Designing an antibody against a winged helix-turn-helix domain

The site on this winged helix-turn-helix domain-containing protein from Anaerolineae posed a mixed chemical problem. It offered a strand with backbone groups available for pairing, a helical face where leucine lay beside arginine, and loops bearing acidic and amide side chains. An antibody Fv had to cover the nonpolar parts without leaving the polar ones stranded. Every structure and binding change described here was computed, and none was measured at the bench.

Target sequence: MNNEQSHSATPLRLIDRDLYLNGSEQPIRLRPLETRLLTTLLRYSNQTVSRATLMREVWQTDFLDDTRTLDVHIHWLRQKIEEDPNRPRRLVTIKGVGYCLVLDGQRRKGNR

Starting Fv: VH: EVQLVESGGGLVQPGGSLRLSCAASEFISSNDFMSWVRQAPGKGLEWVSVIYNGIIEAYADSVKGRFTISRDSSKNTLYLQMNSLRAEDTAVYYCARGVNNFSFAYWGQGTLVTVSS VL: DIQMTQPPSPLFASVGDRVTITCRASQSIGSFLAWYQQKPGKAPKLLIYKASTLQSGVPSRFSGSGSETEFTLTISSLQPDDFATYYCQQALDLPLTFGQGTKVEIK

The two are predicted to dock like this:
Amino acid sequence: MNNEQSHSATPLRLIDRDLYLNGSEQPIRLRPLETRLLTTLLRYSNQTVSRATLMREVWQTDFLDDTRTLDVHIHWLRQKIEEDPNRPRRLVTIKGVGYCLVLDGQRRKGNR
Amino acid sequence: EVQLVESGGGLVQPGGSLRLSCAASEFISSNDFMSWVRQAPGKGLEWVSVIYNGIIEAYADSVKGRFTISRDSSKNTLYLQMNSLRAEDTAVYYCARGVNNFSFAYWGQGTLVTVSS
Amino acid sequence: DIQMTQPPSPLFASVGDRVTITCRASQSIGSFLAWYQQKPGKAPKLLIYKASTLQSGVPSRFSGSGSETEFTLTISSLQPDDFATYYCQQALDLPLTFGQGTKVEIK
Repeated sequence: MNNEQSHSATPLRLIDRDLYLNGSEQPIRLRPLETRLLTTLLRYSNQTVSRATLMREVWQTDFLDDTRTLDVHIHWLRQKIEEDPNRPRRLVTIKGVGYCLVLDGQRRKGNR
Repeated sequence: EVQLVESGGGLVQPGGSLRLSCAASEFISSNDFMSWVRQAPGKGLEWVSVIYNGIIEAYADSVKGRFTISRDSSKNTLYLQMNSLRAEDTAVYYCARGVNNFSFAYWGQGTLVTVSS
Repeated sequence: DIQMTQPPSPLFASVGDRVTITCRASQSIGSFLAWYQQKPGKAPKLLIYKASTLQSGVPSRFSGSGSETEFTLTISSLQPDDFATYYCQQALDLPLTFGQGTKVEIK
């Protein structure tokens, strides 16, 4: 029975606050704001999302004087979803703009 | 105009199972939030479950472990598999669609599920 | 989870009245609030999303206001078609939650 056809399987699956990576049966429990951040990034998957948009949609604020909480949560999310958080391939920084969640690996292969 | 049509409701005994279907008249994007919302007789609306992009699923605490939401994009159909049904699951079940958000602009007319001995 | 509270039902009103329905969230939801109208035997109908944005096809006598934790749906001049039950729903976090509804009945 070929229930695991590669084109229908996703390497990342979020059920409530439980994140499943690469078909793993052991979920990673996300904090509430990490879940909201990941859900927002998934809605824009493969697209660059500006820092302003992320602050507005995840933290409900238009004040962009200090966006360090975004960077901290991106850091925490990378620890959970990246093979190497120092060389992110899924959740990439778009310098001067924001972040992009890449689902199919098209954007980056370890570039700095 | 997008139309959503639920089916699969009926009378079932406690502990039984049903599968609800929701057929859409037009293509439903993977970027749409597809949801089940229920309403017990004489009661308010209760969110049950949502699916997005084949990647996100979420469930109300009252149904976790018993209900499973799924989507067949080839048939433009949303499903709710309901197992271990209880009397408190008796409700009209609505299929609802949110266009890239959790505000549901499109609703079906509902299908009645009755769980009774 | 975010709980949504609406005042006790029913709310009695006459045609022509200005009707105000309130909704309170247990924690801040920004502007991520929707309002629905439901008539007996019918599915809910979206009226307002993002707290104040009128859904296409909805009469302009309906308006929404508020942010954070307190929200208001206003019907500027109640029409016979407006006797119905109104629900608020937070659209920010999973699990999604609705208020218990406010029924507008003829006085």

Antibody residues carry HC or LC for the heavy or light chain and are numbered sequentially along each; residues without a prefix belong to the target. In the starting model, HC CDR-H2 paired with the backbone at Leu14 and Asp16 and reached across to Thr39, Leu42 and Arg43. The light chain met Arg36, Glu57 and Gln60, with LC Asp93 forming a salt bridge to Arg36. Each design was built on, and compared with, the best so far, called the working design.

1. HC Asn100Gly removed a CDR-H3 side chain that only grazed Arg43. Binding was evaluated for the substitution, which was predicted neither to help nor to hurt, and the starting design stayed. Glycine remained just as marginal, and HC Ile55 lost its packing on Leu12. The asparagine side chain apparently contributed little at this stage.

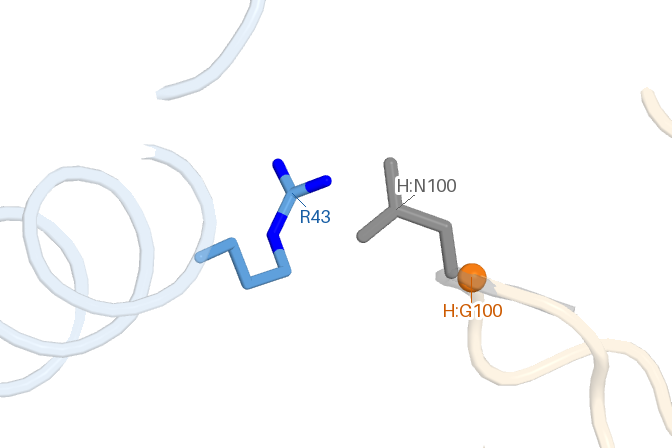
HC Asn100Gly near Arg43, with the old side chain in gray, the new in orange and target residues in blue. Only one of the repeated predictions is pictured each time, with dashes for its possible hydrogen bonds; the text follows the consensus of the predictions, so the two can differ.

2. HC Ala58Glu replaced a small CDR-H2 residue that packed on Asp16. It seemed to diminish predicted affinity severely and was discarded. No reliable pose emerged, so the new contacts were unknown. Plausibly, a longer, negatively charged side chain was both crowded and repelled beside the aspartate.

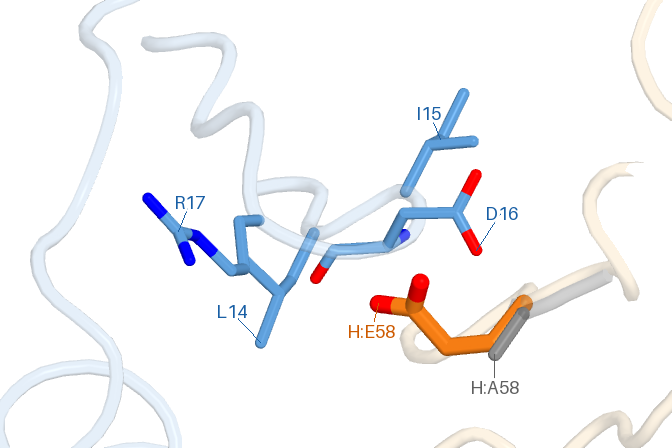
HC Ala58Glu, laid onto the earlier design's pose, with Leu14, Ile15, Asp16 and Arg17.

3. HC Tyr52Phe took the hydroxyl from a CDR-H2 ring that packed on Arg43 and hydrogen-bonded to its backbone. With this substitution introduced, the computed verdict for binding was improvement, and it entered the working design. Phenylalanine gave up the hydrogen bond but packed on Leu42 as well as Arg43. The leucine and the aliphatic stem of the arginine probably suited a wholly nonpolar ring, which costs less to strip of water.

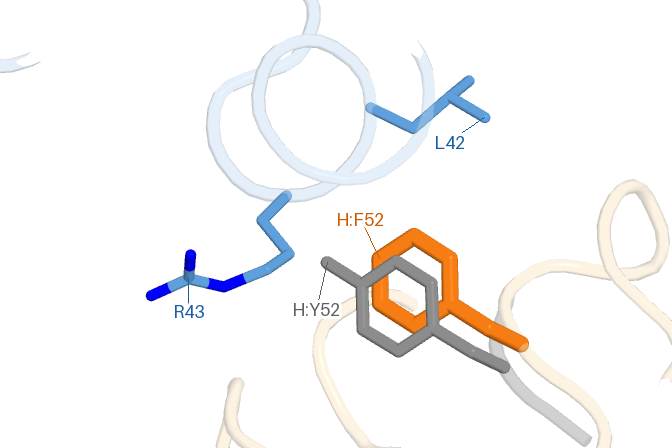
HC Tyr52Phe beside Leu42 and Arg43.

4. HC Tyr59Ile altered a CDR-H2 residue that lay against Ile15 and hydrogen-bonded through its backbone to Asp16. It appeared to leave predicted affinity lower and was not kept. The backbone bond survived, but the Ile15 packing did not, suggesting that a short, branched side chain could not cover what the ring had.

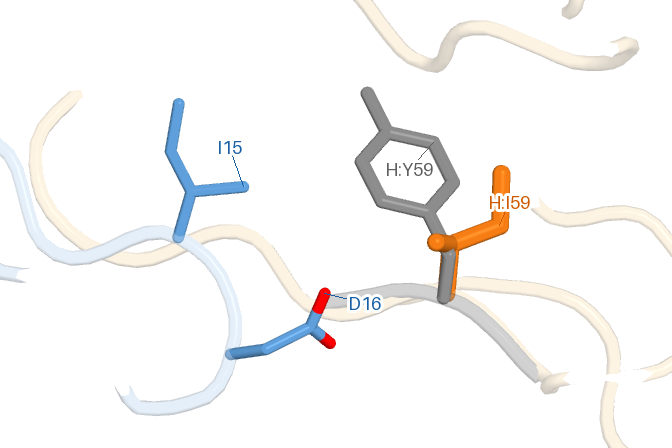
HC Tyr59Ile with Ile15 and Asp16.

5. LC Leu92Ile moved the branch point of a CDR-L3 side chain packed on Arg36 and Gln60. On evaluation, it hurt modelled binding, so leucine stayed. Isoleucine touched the same residues, and HC Ile56 gained packing on Leu14. The contacts did not explain the loss, though branching next to the backbone may have fitted less comfortably.

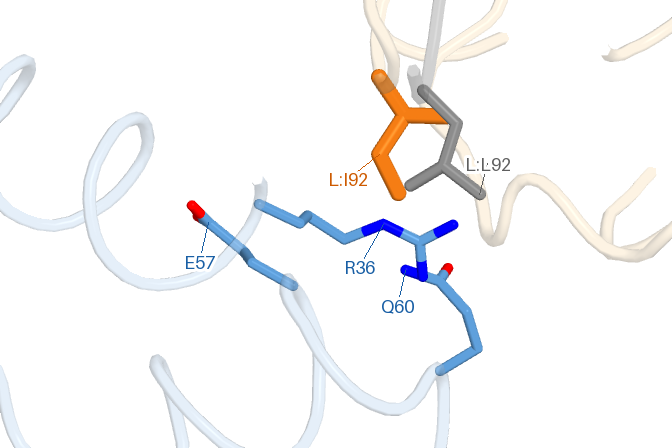
LC Leu92Ile among Arg36, Glu57 and Gln60.

6. HC Ile56Met changed the CDR-H2 residue resting on Thr39 and Leu42. This seemed to weaken predicted affinity, and it was dropped. Methionine packed on Leu14 instead and left both helix residues. Hydrophobicity alone was evidently insufficient; the compact isoleucine probably matched the helix surface better than a flexible chain.

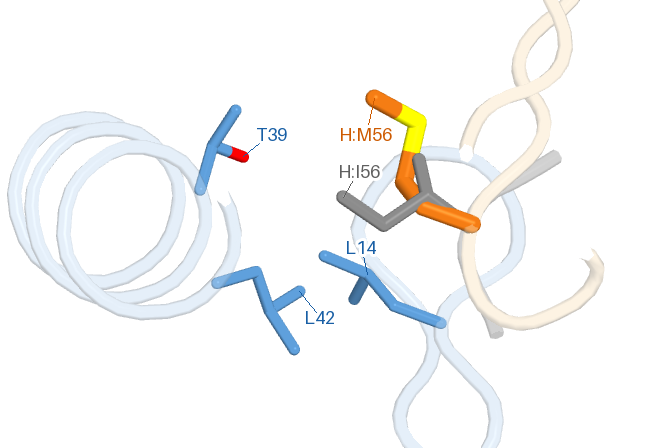
HC Ile56Met with Leu14, Thr39 and Leu42.

7. HC Phe33His put a smaller, polar ring where CDR-H1 packed on Arg43. The computed verdict was impaired binding, and phenylalanine was retained. Histidine made no consistent target contact, although HC Ile55 picked up Arg13. The likely cost was losing cover on Arg43 with nothing nearby to replace it.

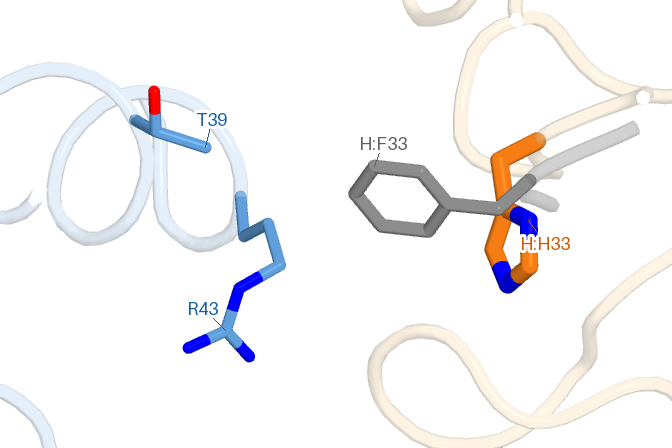
HC Phe33His near Thr39 and Arg43.

8. HC Phe33Pro replaced the same Arg43-packing ring with proline. Predicted affinity appeared to stay about where it was, so the working design stood. Proline scarcely reached Arg43, but HC Asn31 now packed on it and hydrogen-bonded to Ser45, while HC Phe52 gained Thr39. These neighbours may have supplied the compensation that the histidine design lacked.

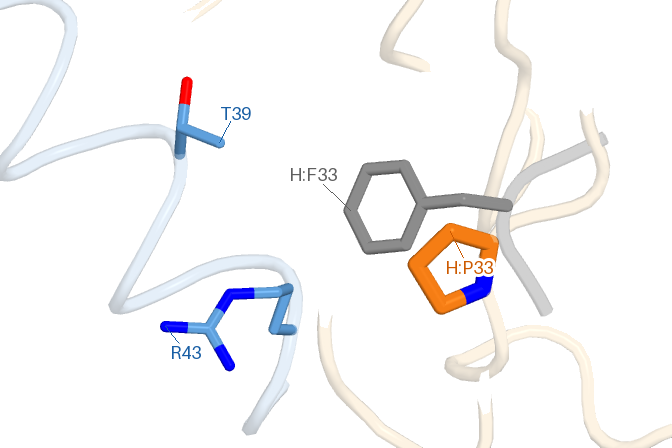
HC Phe33Pro near Thr39 and Arg43.

9. LC Leu92Thr made the residue packed on Arg36 and Gln60 smaller and polar. Binding was assessed and predicted to suffer, and the substitution was set aside. Threonine hydrogen-bonded to Gln60, as did the backbone of LC Gly30, but leucine's packing was gone. The polar gains apparently did not repay that loss, and threonine shared isoleucine's early branching.

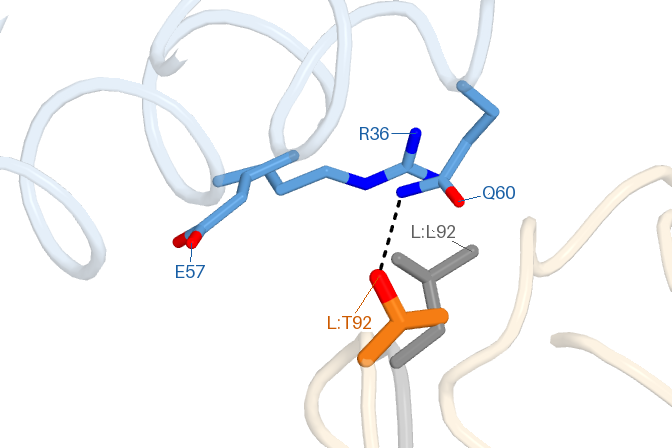
LC Leu92Thr among Arg36, Glu57 and Gln60.

10. HC Tyr59Met offered a flexible chain in place of the ring that packed on Ile15 and made a backbone bond to Asp16. It seemed to reduce modelled affinity, and tyrosine stayed. As with isoleucine, only the backbone bond remained. Since this longer aliphatic residue also missed Ile15, the breadth of the ring probably mattered.

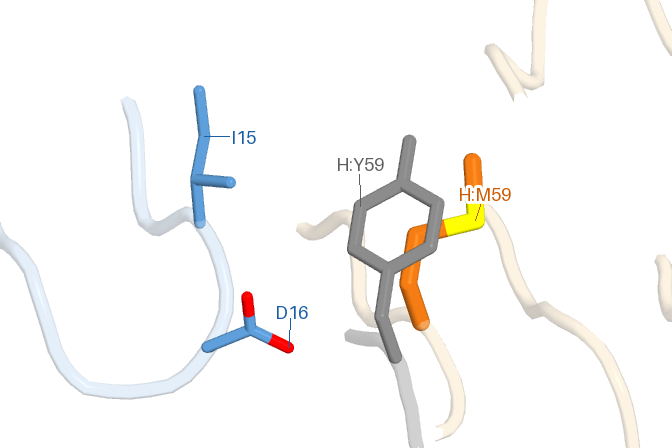
HC Tyr59Met with Ile15 and Asp16.

11. LC Ile29Leu exchanged isomers at a CDR-L1 position that just brushed Gln60. The predicted verdict was essentially no change in binding, and it was not adopted. Leucine was equally remote, as one might expect of a conservative substitution at the rim.

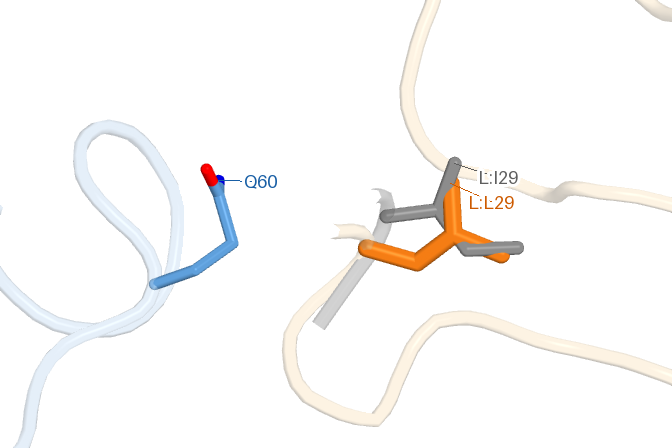
LC Ile29Leu near Gln60.

12. LC Phe32Gln replaced a CDR-L1 ring that, in the working design, packed on Glu57. It appeared to leave predicted affinity higher and was carried forward. Glutamine made only glancing contact with Gln60, and HC Ile56 gained packing on Leu14. No strong new local contact accounted for the result; perhaps removing a nonpolar ring let the Glu57 carboxylate stay better hydrated.

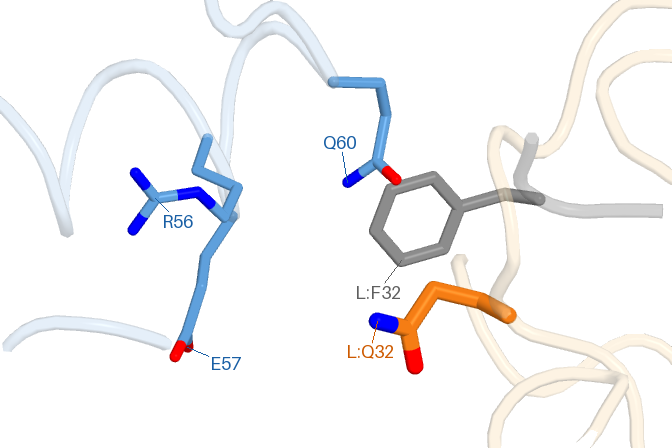
LC Phe32Gln with Arg56, Glu57 and Gln60.

13. HC Phe33Tyr/LC Ile29Tyr added a hydroxyl to the ring on Arg43 and enlarged the residue bordering Gln60. Evaluated together, they hurt predicted binding badly, and neither was kept. Both tyrosines retained their predecessors' contacts, but the pose shifted and HC Asn100 lost a hydrogen bond it had been making to the Arg43 backbone. Extra bulk at either position could have been responsible, as neither tyrosine was tried alone.

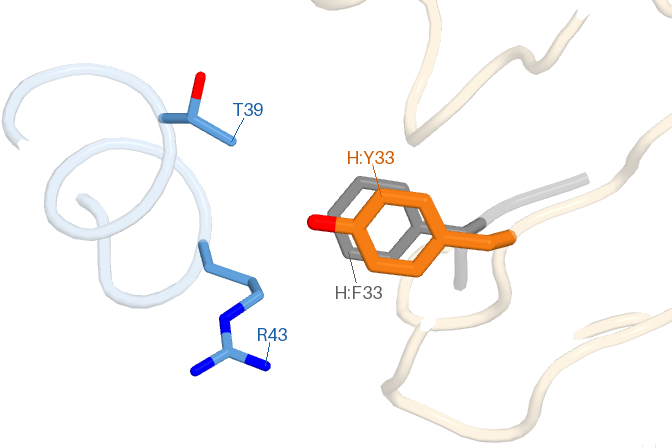
HC Phe33Tyr, one of the paired substitutions, with Thr39 and Arg43.

14. LC Ser31Phe placed a large ring at a CDR-L1 position on the fringe of Gln60. It seemed to leave computed affinity intact, and the working design was unchanged. The ring hardly engaged Gln60 either, although LC Gln32 now packed on it. There was apparently room here but little for the ring to grip.

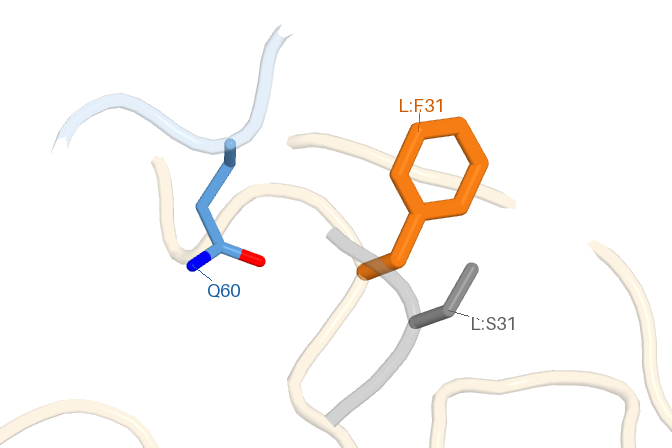
LC Ser31Phe near Gln60.

15. HC Phe52Tyr/HC Asn101Gly restored the hydroxyl on the ring contacting Leu42 and Arg43, and removed a CDR-H3 side chain that skimmed Arg43. The modelled verdict was weaker binding, and the pair was rejected. Tyrosine kept the packing and hydrogen-bonded to the backbone of both residues, but glycine made no lasting contact and HC Asn100 lost its hydrogen bonds to Arg43. This agreed with the earlier preference for phenylalanine, though a loosened CDR-H3 could also have contributed.

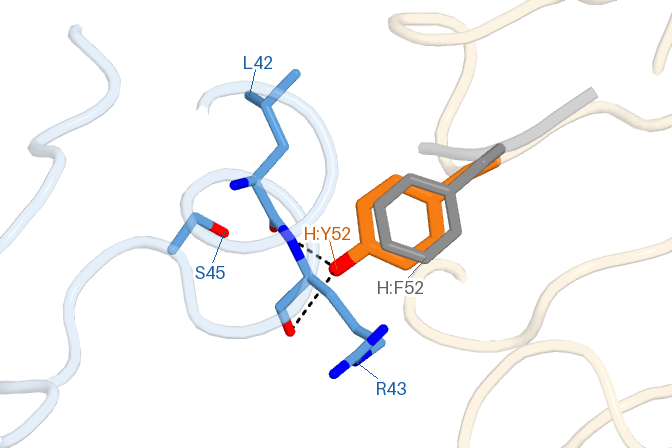
HC Phe52Tyr, one of the paired substitutions, with Leu42, Arg43 and Ser45.

16. HC Glu57Asp shortened a CDR-H2 residue that formed a salt bridge with Arg13, paired backbones with Leu14 and Asp16, and packed on Ile15. It appeared to leave predicted affinity lower, so glutamate remained. Aspartate kept the polar interactions but lost Ile15. Glutamate's extra methylene probably provided useful packing in addition to positioning the charge.

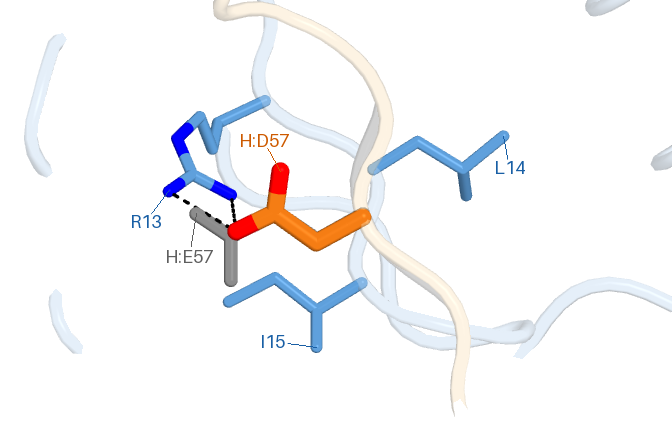
HC Glu57Asp with Arg13, Leu14 and Ile15.

17. HC Gly98Glu/LC Ser31Phe gave an acidic side chain to a CDR-H3 position with no regular target contact, and revisited the serine at the edge of Gln60. On evaluation, the pair helped predicted binding, and both joined the working design. HC Glu98 formed a salt bridge with Arg43; LC Phe31 stayed peripheral, with LC Gln32 again packing on Gln60. HC Ile55 lost Leu12 and Leu103, and HC Asn100 lost its backbone bond to Arg43. Because LC Ser31Phe alone had been neutral, the new charge pair was the likely source of the gain.

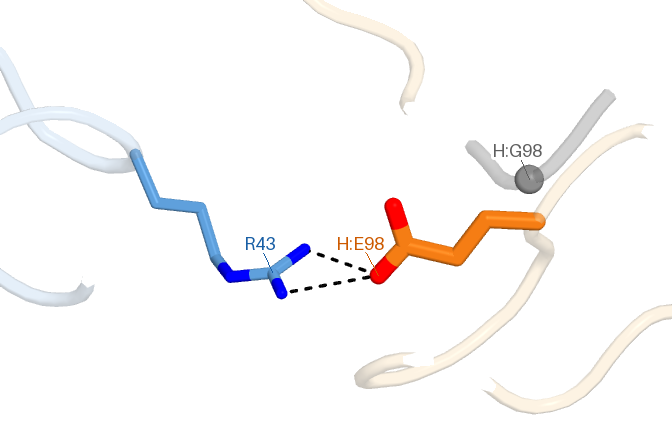
HC Gly98Glu, one of the paired substitutions, with Arg43.

18. LC Leu92Trp greatly enlarged the side chain lying on Arg36 and Gln60. It seemed to diminish predicted affinity sharply and was discarded. Tryptophan kept that packing, reached Val58 and made a backbone hydrogen bond to Arg36, while the HC Gly54 backbone bonded to Arg13. However, LC Gln32 lost its packing on Gln60. The added contacts did not explain so large a drop; taken with isoleucine and threonine, the result suggested a space closely fitted to leucine.

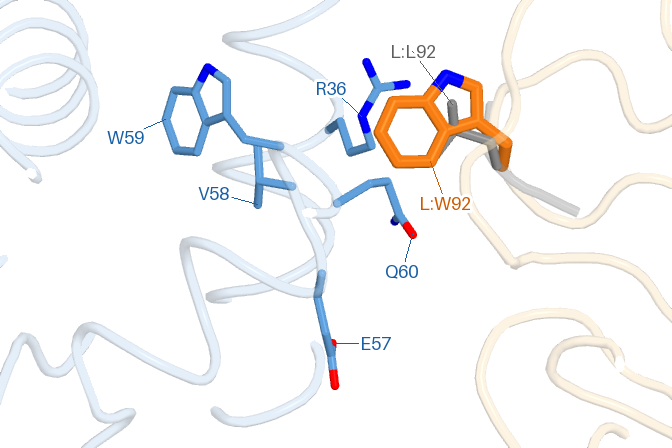
LC Leu92Trp with Arg36, Glu57, Val58, Trp59 and Gln60.

The best design was therefore design 17, carrying HC Tyr52Phe/HC Gly98Glu/LC Ser31Phe/LC Phe32Gln. Its interface was modelled confidently, and it was predicted to bind far better than the starting Fv.

Final Fv: VH: EVQLVESGGGLVQPGGSLRLSCAASEFISSNDFMSWVRQAPGKGLEWVSVIFNGIIEAYADSVKGRFTISRDSSKNTLYLQMNSLRAEDTAVYYCAREVNNFSFAYWGQGTLVTVSS VL: DIQMTQPPSPLFASVGDRVTITCRASQSIGFQLAWYQQKPGKAPKLLIYKASTLQSGVPSRFSGSGSETEFTLTISSLQPDDFATYYCQQALDLPLTFGQGTKVEIK

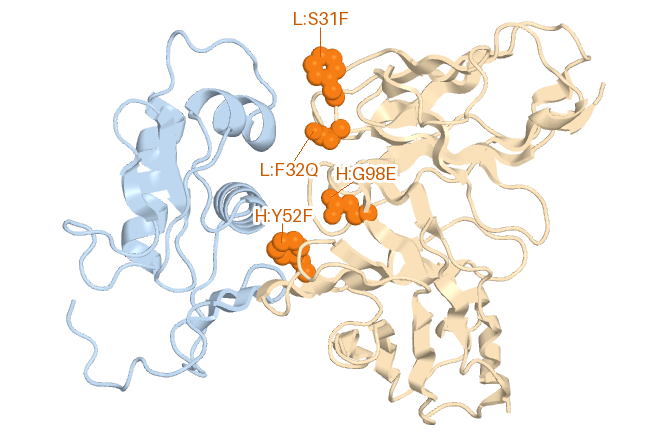
The final complex, with the target in pale blue, the antibody in pale orange and side chains differing from the start as orange spheres.

Along the strand, the predictions favored backbone pairing by HC Ile55, HC Glu57 and HC Tyr59, with HC Glu57 bridging to Arg13 and framework HC Lys64 to Asp16. Glutamate at HC 57 and tyrosine at HC 59 outdid their replacements, although their packing on Ile15 was no longer evident in the final model. On the helix, the preference was for compact HC Ile56 against Thr39 and Leu42, and nonpolar HC Phe52 against Leu42 and Arg43. Arg43 was best served by packing and charge together, from HC Phe33 and HC Glu98, with a hydrogen bond from HC Asn101. On the light chain, the models favored LC Leu92 on Arg36 and Gln60, acidic LC Asp93 opposite Arg36, and polar glutamine over phenylalanine at LC 32.

The predictions argued against glutamate at HC 58 beside Asp16, histidine at HC 33, paired tyrosines at HC 33 and LC 29, and early branching or extra bulk at LC 92. Added hydrogen bonds or contacts alone were a poor guide to whether the side chain suited its place.